Q: How can a nanobody cover oily side chains, spread over strands and loops, without stranding the polar and acidic groups among them? That is the problem at this site on a GLPGLI family protein from Chryseobacterium.

The target sequence is: MKNFTLIPVLILNSFLYSQQKIEIRIKRIIEFEKSYVFKFKNLKTRKVDYFFSYKKDTCDSGAKICKGKKYVIVMSEFTIPHQNDGNTYLMQIDDFTLPSDYKLYYSDNVKGLYVCK

The starting nanobody is: EVQLVESGGGVVQPGGSLRLSCAASGFTFSEYAMHWVRQAPGKGPEWVSSINGNTGSTLYADSVKGRFTISRDNSKNTLYLQMNSLRPEDTALYYCARTGRNISVNGVSVRFIMYSSQGTLVTVSS

Backbone model:
């Protein structure tokens, strides 16, 4: 990466809502330099959103994430830190810019292309 | 205080060109990646282009590749967007933006692109 900007790393938990157990179907898997980005449909709400994983992270055992398959994943929605300063923010992961109508989720037990046990 | 002031918007016919400028102050301009973001009527904000502060490397949304050119002049603390072959769908309020917060999530950087509410209006119509 050739990004020169150095910004202090913030504690991850200050950006996450409480964990949710979400039943999903994978619509798309997008590969970037350091991450996989997964487009998914929430099977209860019908909403389409995104989560990501670190490519080099691995699990000893787990279920491989494939397009079209269903999973139950415990994950948290990212907060957008914009309400106190009058500014608007967009999120980027690697070279992926999250579209403005979508939410970003994170799960501790999704690593690479796997839902870990 | 970080200030980003956009200018150069206007009304232009399809196929025309415009050059947007953004004057930056309140931070060390050369140390930050800079971005253009646009918001069309009735739509959410859309990332357009980015330029690295140190290397000058650029990125473009697919919708503008080959038509728009982002550039910067670090000696003048100024960001530019040259927009050529403009189309009606490029009509939007255009914002200058700076990289804001950066967090690491299990080795993956999550970045926030920060912009103010001012912007400069580009209208492409016949």
């Amino acid at each position: 990466m050739k990004n020169f900007t150095l910004i202090p790393v913030l504690i991850l938990n200050s950006f996450l809502y409480s964990q949710q157990k979400i039943e999903i179907r994978i619509k798309r898997i997008i590969e970037f330099e350091k991450s996989y980005v997964f487009k998914f449909k929430n099977l209860k709400t019908r909403k389409v959103d995104y989560f990501f994983s670190y490519k080099k992270d691995t699990c000893d055992s787990g279920a491989k994430i494939c397009k079209g398959k269903k999973y139950v994943i415990v994950m948290s929605e990212f907060t957008i830190p914009h309400q106190n300063d009058g500014n608007t923010y967009l999120m980027q992961i690697d070279d992926f810019t999250l579209p403005s109508d979508y939410k970003l989720y994170y799960s501790d037990n999704v690593k690479g292309l796997y839902v870990c046990k | 205080e970080v200030q980003l002031v956009e200018s150069g918007g206007g009304v232009v016919q399809p196929g025309g060109s415009l050059r947007l400028s953004c004057a930056a102050s309140g931070f060390t301009f050369s140390e930050y990646a800079m971005h253009w973001v646009r918001q069309a009527p009735g739509k959410g904000p859309e990332w357009v282009s980015s330029i690295n502060g140190n290397t000058g490397s650029t990125l473009y949304a697919d919708s503008v590749k080959g038509r728009f050119t982002i550039s910067r002049d670090n000696s003048k603390n100024t960001l530019y967007l040259q927009m050529n072959s403009l189309r009606p769908e490029d009509t939007a309020l255009y914002y200058c933006a700076r990289t804001g917060r950066n967090i690491s999530v299990n080795g993956v950087s999550v970045r926030f692109i920060m912009y103010s509410s001012q912007g400069t209006l580009v209208t492409v119509s016949s």

A: Burying oily surface is generally favorable, but polar groups that lose water need new partners. All structures and outcomes here are computed rather than measured, so real binding may differ. Numbering is sequential along each chain, without an antibody scheme. Each candidate is compared with the working design, the best so far. Initially that is the starting nanobody, which the model cannot place reliably on the target.

Q: What happens with N102→Y and G107→L in the binder?

A: The predicted effect is negative. Both changes add bulk, but neither version settles into a trustworthy pose, so contacts offer no explanation.

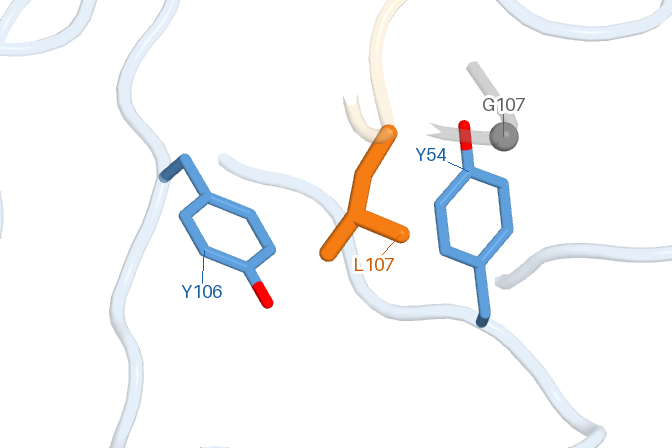
G107→L near target Y54 and Y106, with the old binder laid onto the new pose, the old side chain gray, the new one orange and target residues blue. In every panel, a dashed line is a polar contact in that particular model; the description keeps to bonds found in a majority of the models.

Q: How about F112→Y with I113→D?

A: Predicted affinity is lower. Adding a hydroxyl and a charge makes a hydrophobic pair more polar, which might be the cost, but the placement remains uncertain.

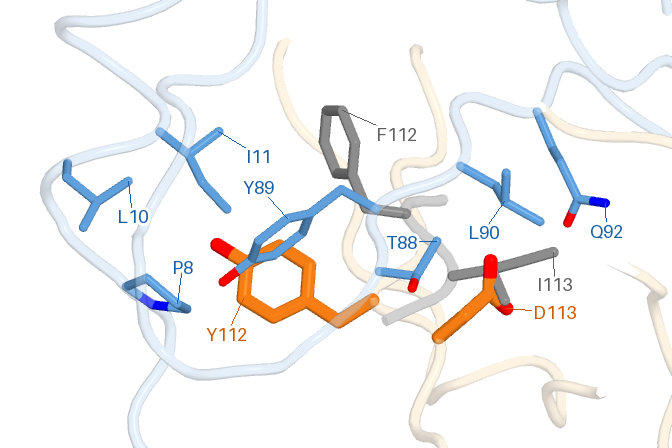
F112→Y and I113→D, with target residues including T88, Y89, L90 and Q92.

Q: And N106→V?

A: This candidate is predicted to bind more weakly. Valine gives up the amide's ability to hydrogen bond, though no dependable pose identifies a lost partner.

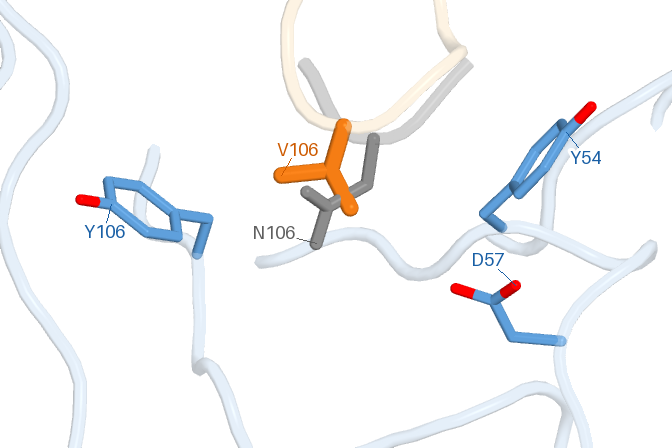
N106→V beside target Y54, D57 and Y106.

Q: What does a ring do there, with N106→F?

A: Predicted binding is again weaker, and the pose unresolved. Neither a small nor a large hydrophobe helps, which suggests a preference for polarity here.

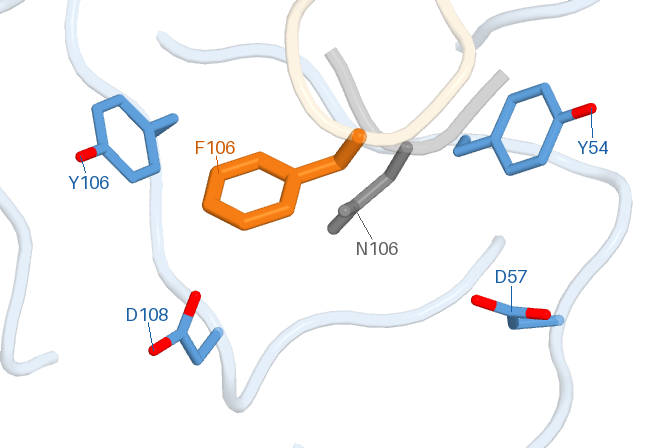
N106→F with target Y54, D57, Y106 and D108.

Q: What of R101→V together with V110→L?

A: By the model, this candidate is less likely to bind. It loses a positive charge and lengthens an aliphatic side chain, with no reliable contacts to show which matters.

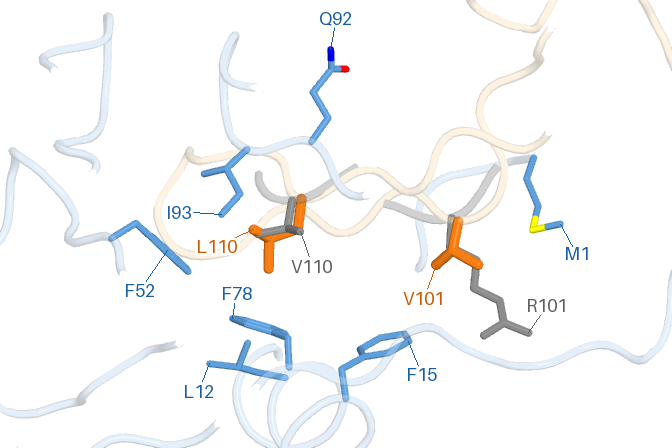
R101→V and V110→L, with target residues including F15, F52, F78 and I93.

Q: And V110→Y alone?

A: Its predicted effect is negative. Tyrosine may be too bulky here, but without a settled pose that is conjecture.

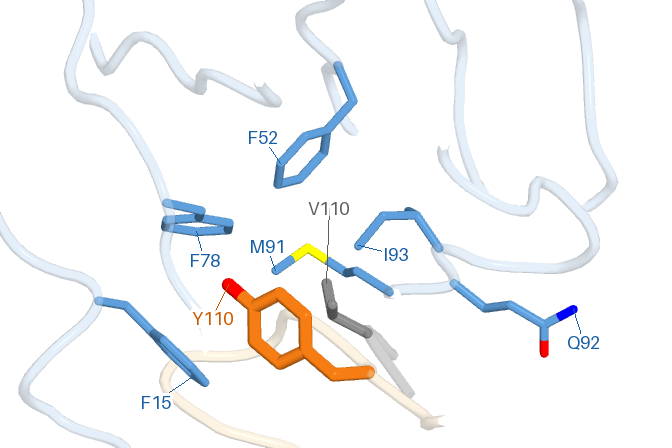
V110→Y among target residues including F52, F78, M91 and I93.

Q: How does N102→W with V108→L fare?

A: Predicted affinity is lower. Both changes enlarge the hydrophobic surface, yet the binder still finds no definite position, so the cause is unclear.

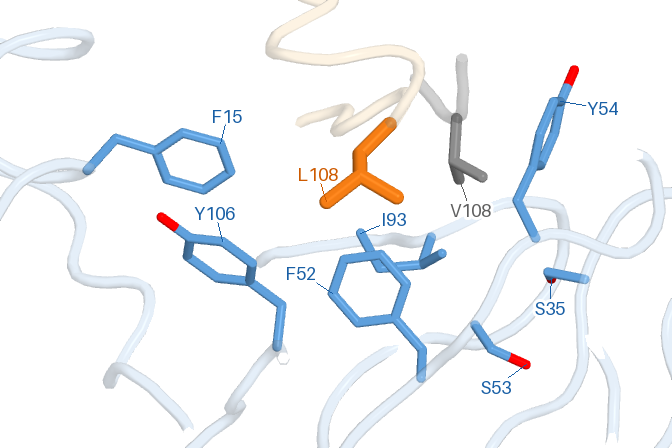
V108→L near target residues including S35, F52, Y54 and I93.

Q: What about I113→V?

A: Weaker binding is predicted. Valine keeps isoleucine's branching with one carbon less and might bury less surface, although the pose is too uncertain to tell.

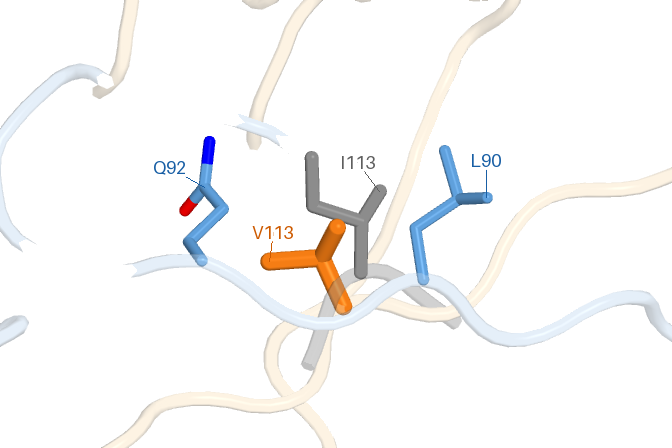
I113→V beside target L90 and Q92.

Q: And N106→I combined with V110→M?

A: The pair makes binding less likely, by the model. It replaces the amide with a hydrophobe and a compact valine with a flexible chain, but there are no trustworthy contacts to interpret. The starting nanobody remains the working design.

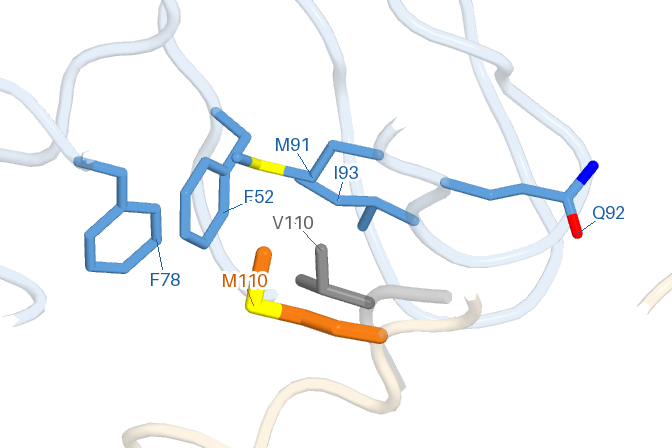
V110→M with target F52, F78, M91, Q92 and I93.

Q: What does S104→M do?

A: The predicted effect is positive, and this candidate becomes the working design. The model can now place the binder, yet M104 makes no consistent contact with the target. Its influence may be indirect, perhaps through the shape of its loop.

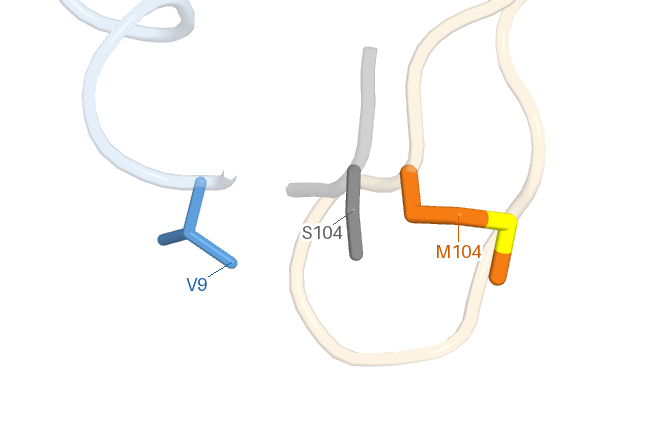
S104→M shown with target V9.

Q: On that background, what about G100→N and Y115→L?

A: This candidate is predicted to bind far more tightly, and both changes carry forward. Binder N100 rests against target Y89, where glycine had no lasting contact. L115, like the tyrosine before it, touches target T88 and shares a backbone hydrogen bond with it. Elsewhere, binder S50 gains a hydrogen bond to target Q92, while binder P45 leaves target L90. This comparison alone cannot divide the credit.

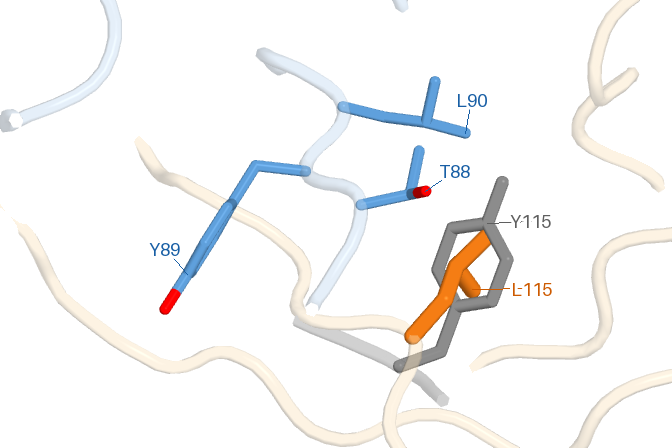
Y115→L beside target T88, Y89 and L90.

Q: How does F112→W compare?

A: Predicted binding is weaker, so the working design keeps F112. Phenylalanine lies against target F15, I80, P81 and M91. Tryptophan exchanges I80 for F78 and hydrogen bonds to the backbone of target T79. Binder P45 and L115 gain contact with target L90, but binder V37 loses it. Binder W47 also parts from target T97, and P45 loses its backbone hydrogen bond to target S100. The larger ring may shift the whole interface, outweighing its new bond.

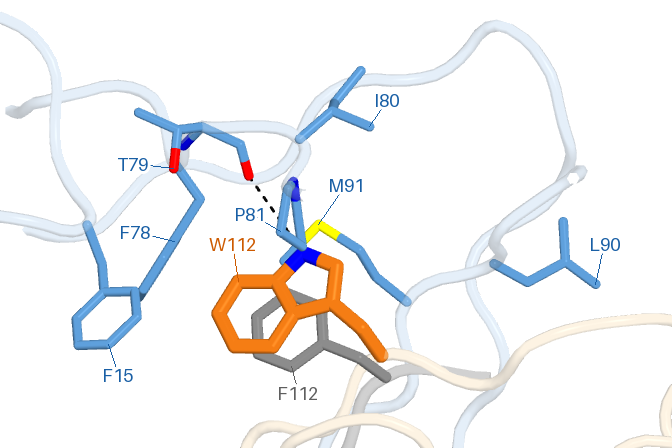
F112→W among target residues including F15, F78, T79, I80 and M91.

Q: What follows from V108→P with V110→G?

A: Predicted affinity is far lower, and neither change is kept. In the working design, V108 nestles against target S35, F52 and Y54, while V110 only grazes target F52, Q92 and I93. The candidate has no reliable pose at all. Proline restricts the backbone and glycine loosens it, so the loop may lose its shape along with its valine contacts.

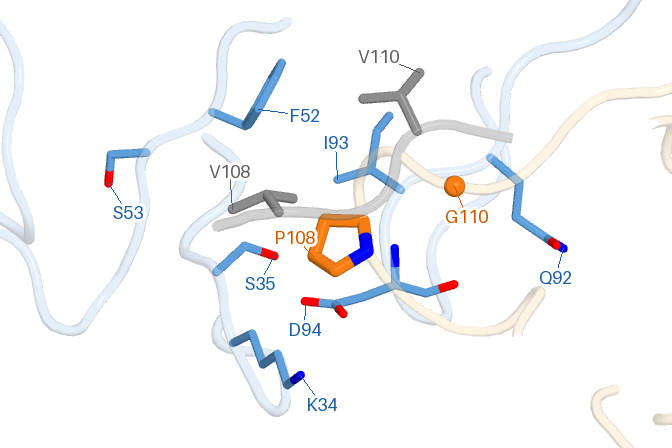
V108→P and V110→G laid onto the earlier design's pose, with target residues including S35, F52, Q92 and I93.

Q: What if tyrosine returns, with L115→Y?

A: The predicted effect is strongly negative, so L115 stays. Tyrosine keeps the backbone bond and contact with target T88, and both it and binder P45 reach target L90. However, the hydrogen bonds from binder P45 to target S100 and from binder S50 to target Q92 disappear, as does binder L59's contact with target D95. This isolates leucine as important, at least with N100 present. The ring plausibly displaces the nanobody's body.

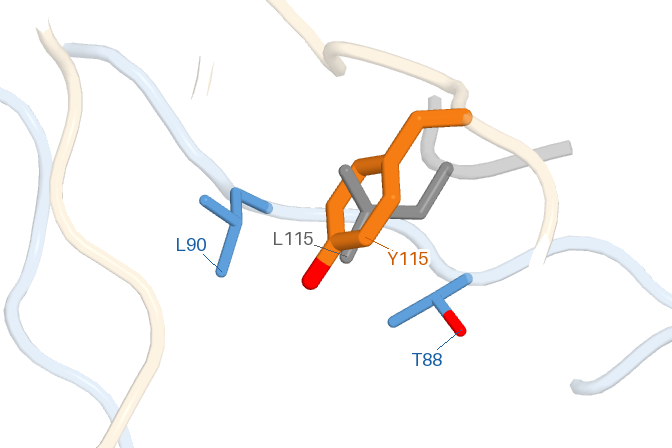
L115→Y beside target T88 and L90.

Q: And F112→I with M114→Y?

A: Predicted binding is stronger, and both changes join the working design. I112 keeps target I80 and M91 while trading F15 and P81 for F78 and Y89. Y114 touches target Y89, whereas methionine also reached N87. Binder V108 and V110 now press against target I93, and binder N106 switches its hydrogen bond from target D57 to D108. Binder N100 loses target Y89, and binder I103 loses target F15. The loop seems to seat better, though neither change can be credited alone.

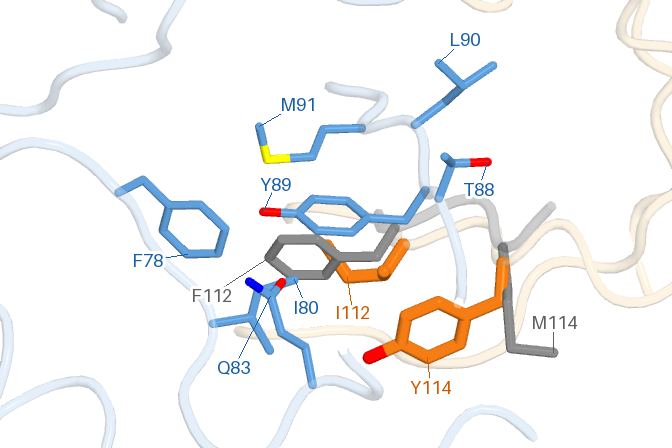
F112→I and M114→Y, with target residues including F78, I80, Y89 and M91.

Q: Which design comes out best overall?

A: That last candidate, with predicted affinity far higher than the start. It carries G100→N, S104→M, F112→I, M114→Y and Y115→L.

Its sequence is: EVQLVESGGGVVQPGGSLRLSCAASGFTFSEYAMHWVRQAPGKGPEWVSSINGNTGSTLYADSVKGRFTISRDNSKNTLYLQMNSLRPEDTALYYCARTNRNIMVNGVSVRIIYLSSQGTLVTVSS

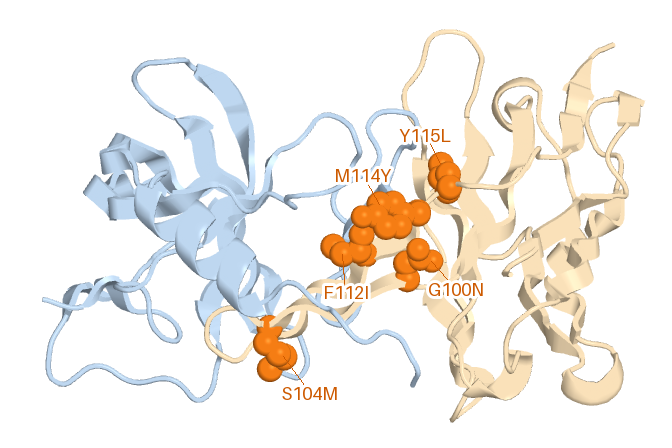
The final complex, with the target pale blue, the binder pale orange and side chains that differ from the start as orange spheres.

Q: So what does this target want from a binder?

A: The predictions favor a loop that pairs with a target strand, with binder R111, I113 and L115 making backbone hydrogen bonds to target Q92, L90 and T88, respectively. Modest aliphatic side chains cover the oily surface: binder I103, V105, V108, V110 and I112 spread over a patch that includes target F52, F78, M91 and I93, while binder Y114 meets target Y89.

Polar partners belong at binder N106 and S50, facing target D108 and Q92. The nanobody's body adds support through V37, P45, W47 and L59.

The predictions argue most clearly against tyrosine at binder position 115, and also against tryptophan at 112: both gain local contacts while distant ones are lost. They strongly disfavor proline at 108 paired with glycine at 110. More tentatively, since those poses are uncertain, they discourage hydrophobes at 106, larger residues at 110, and shortening or charging I113.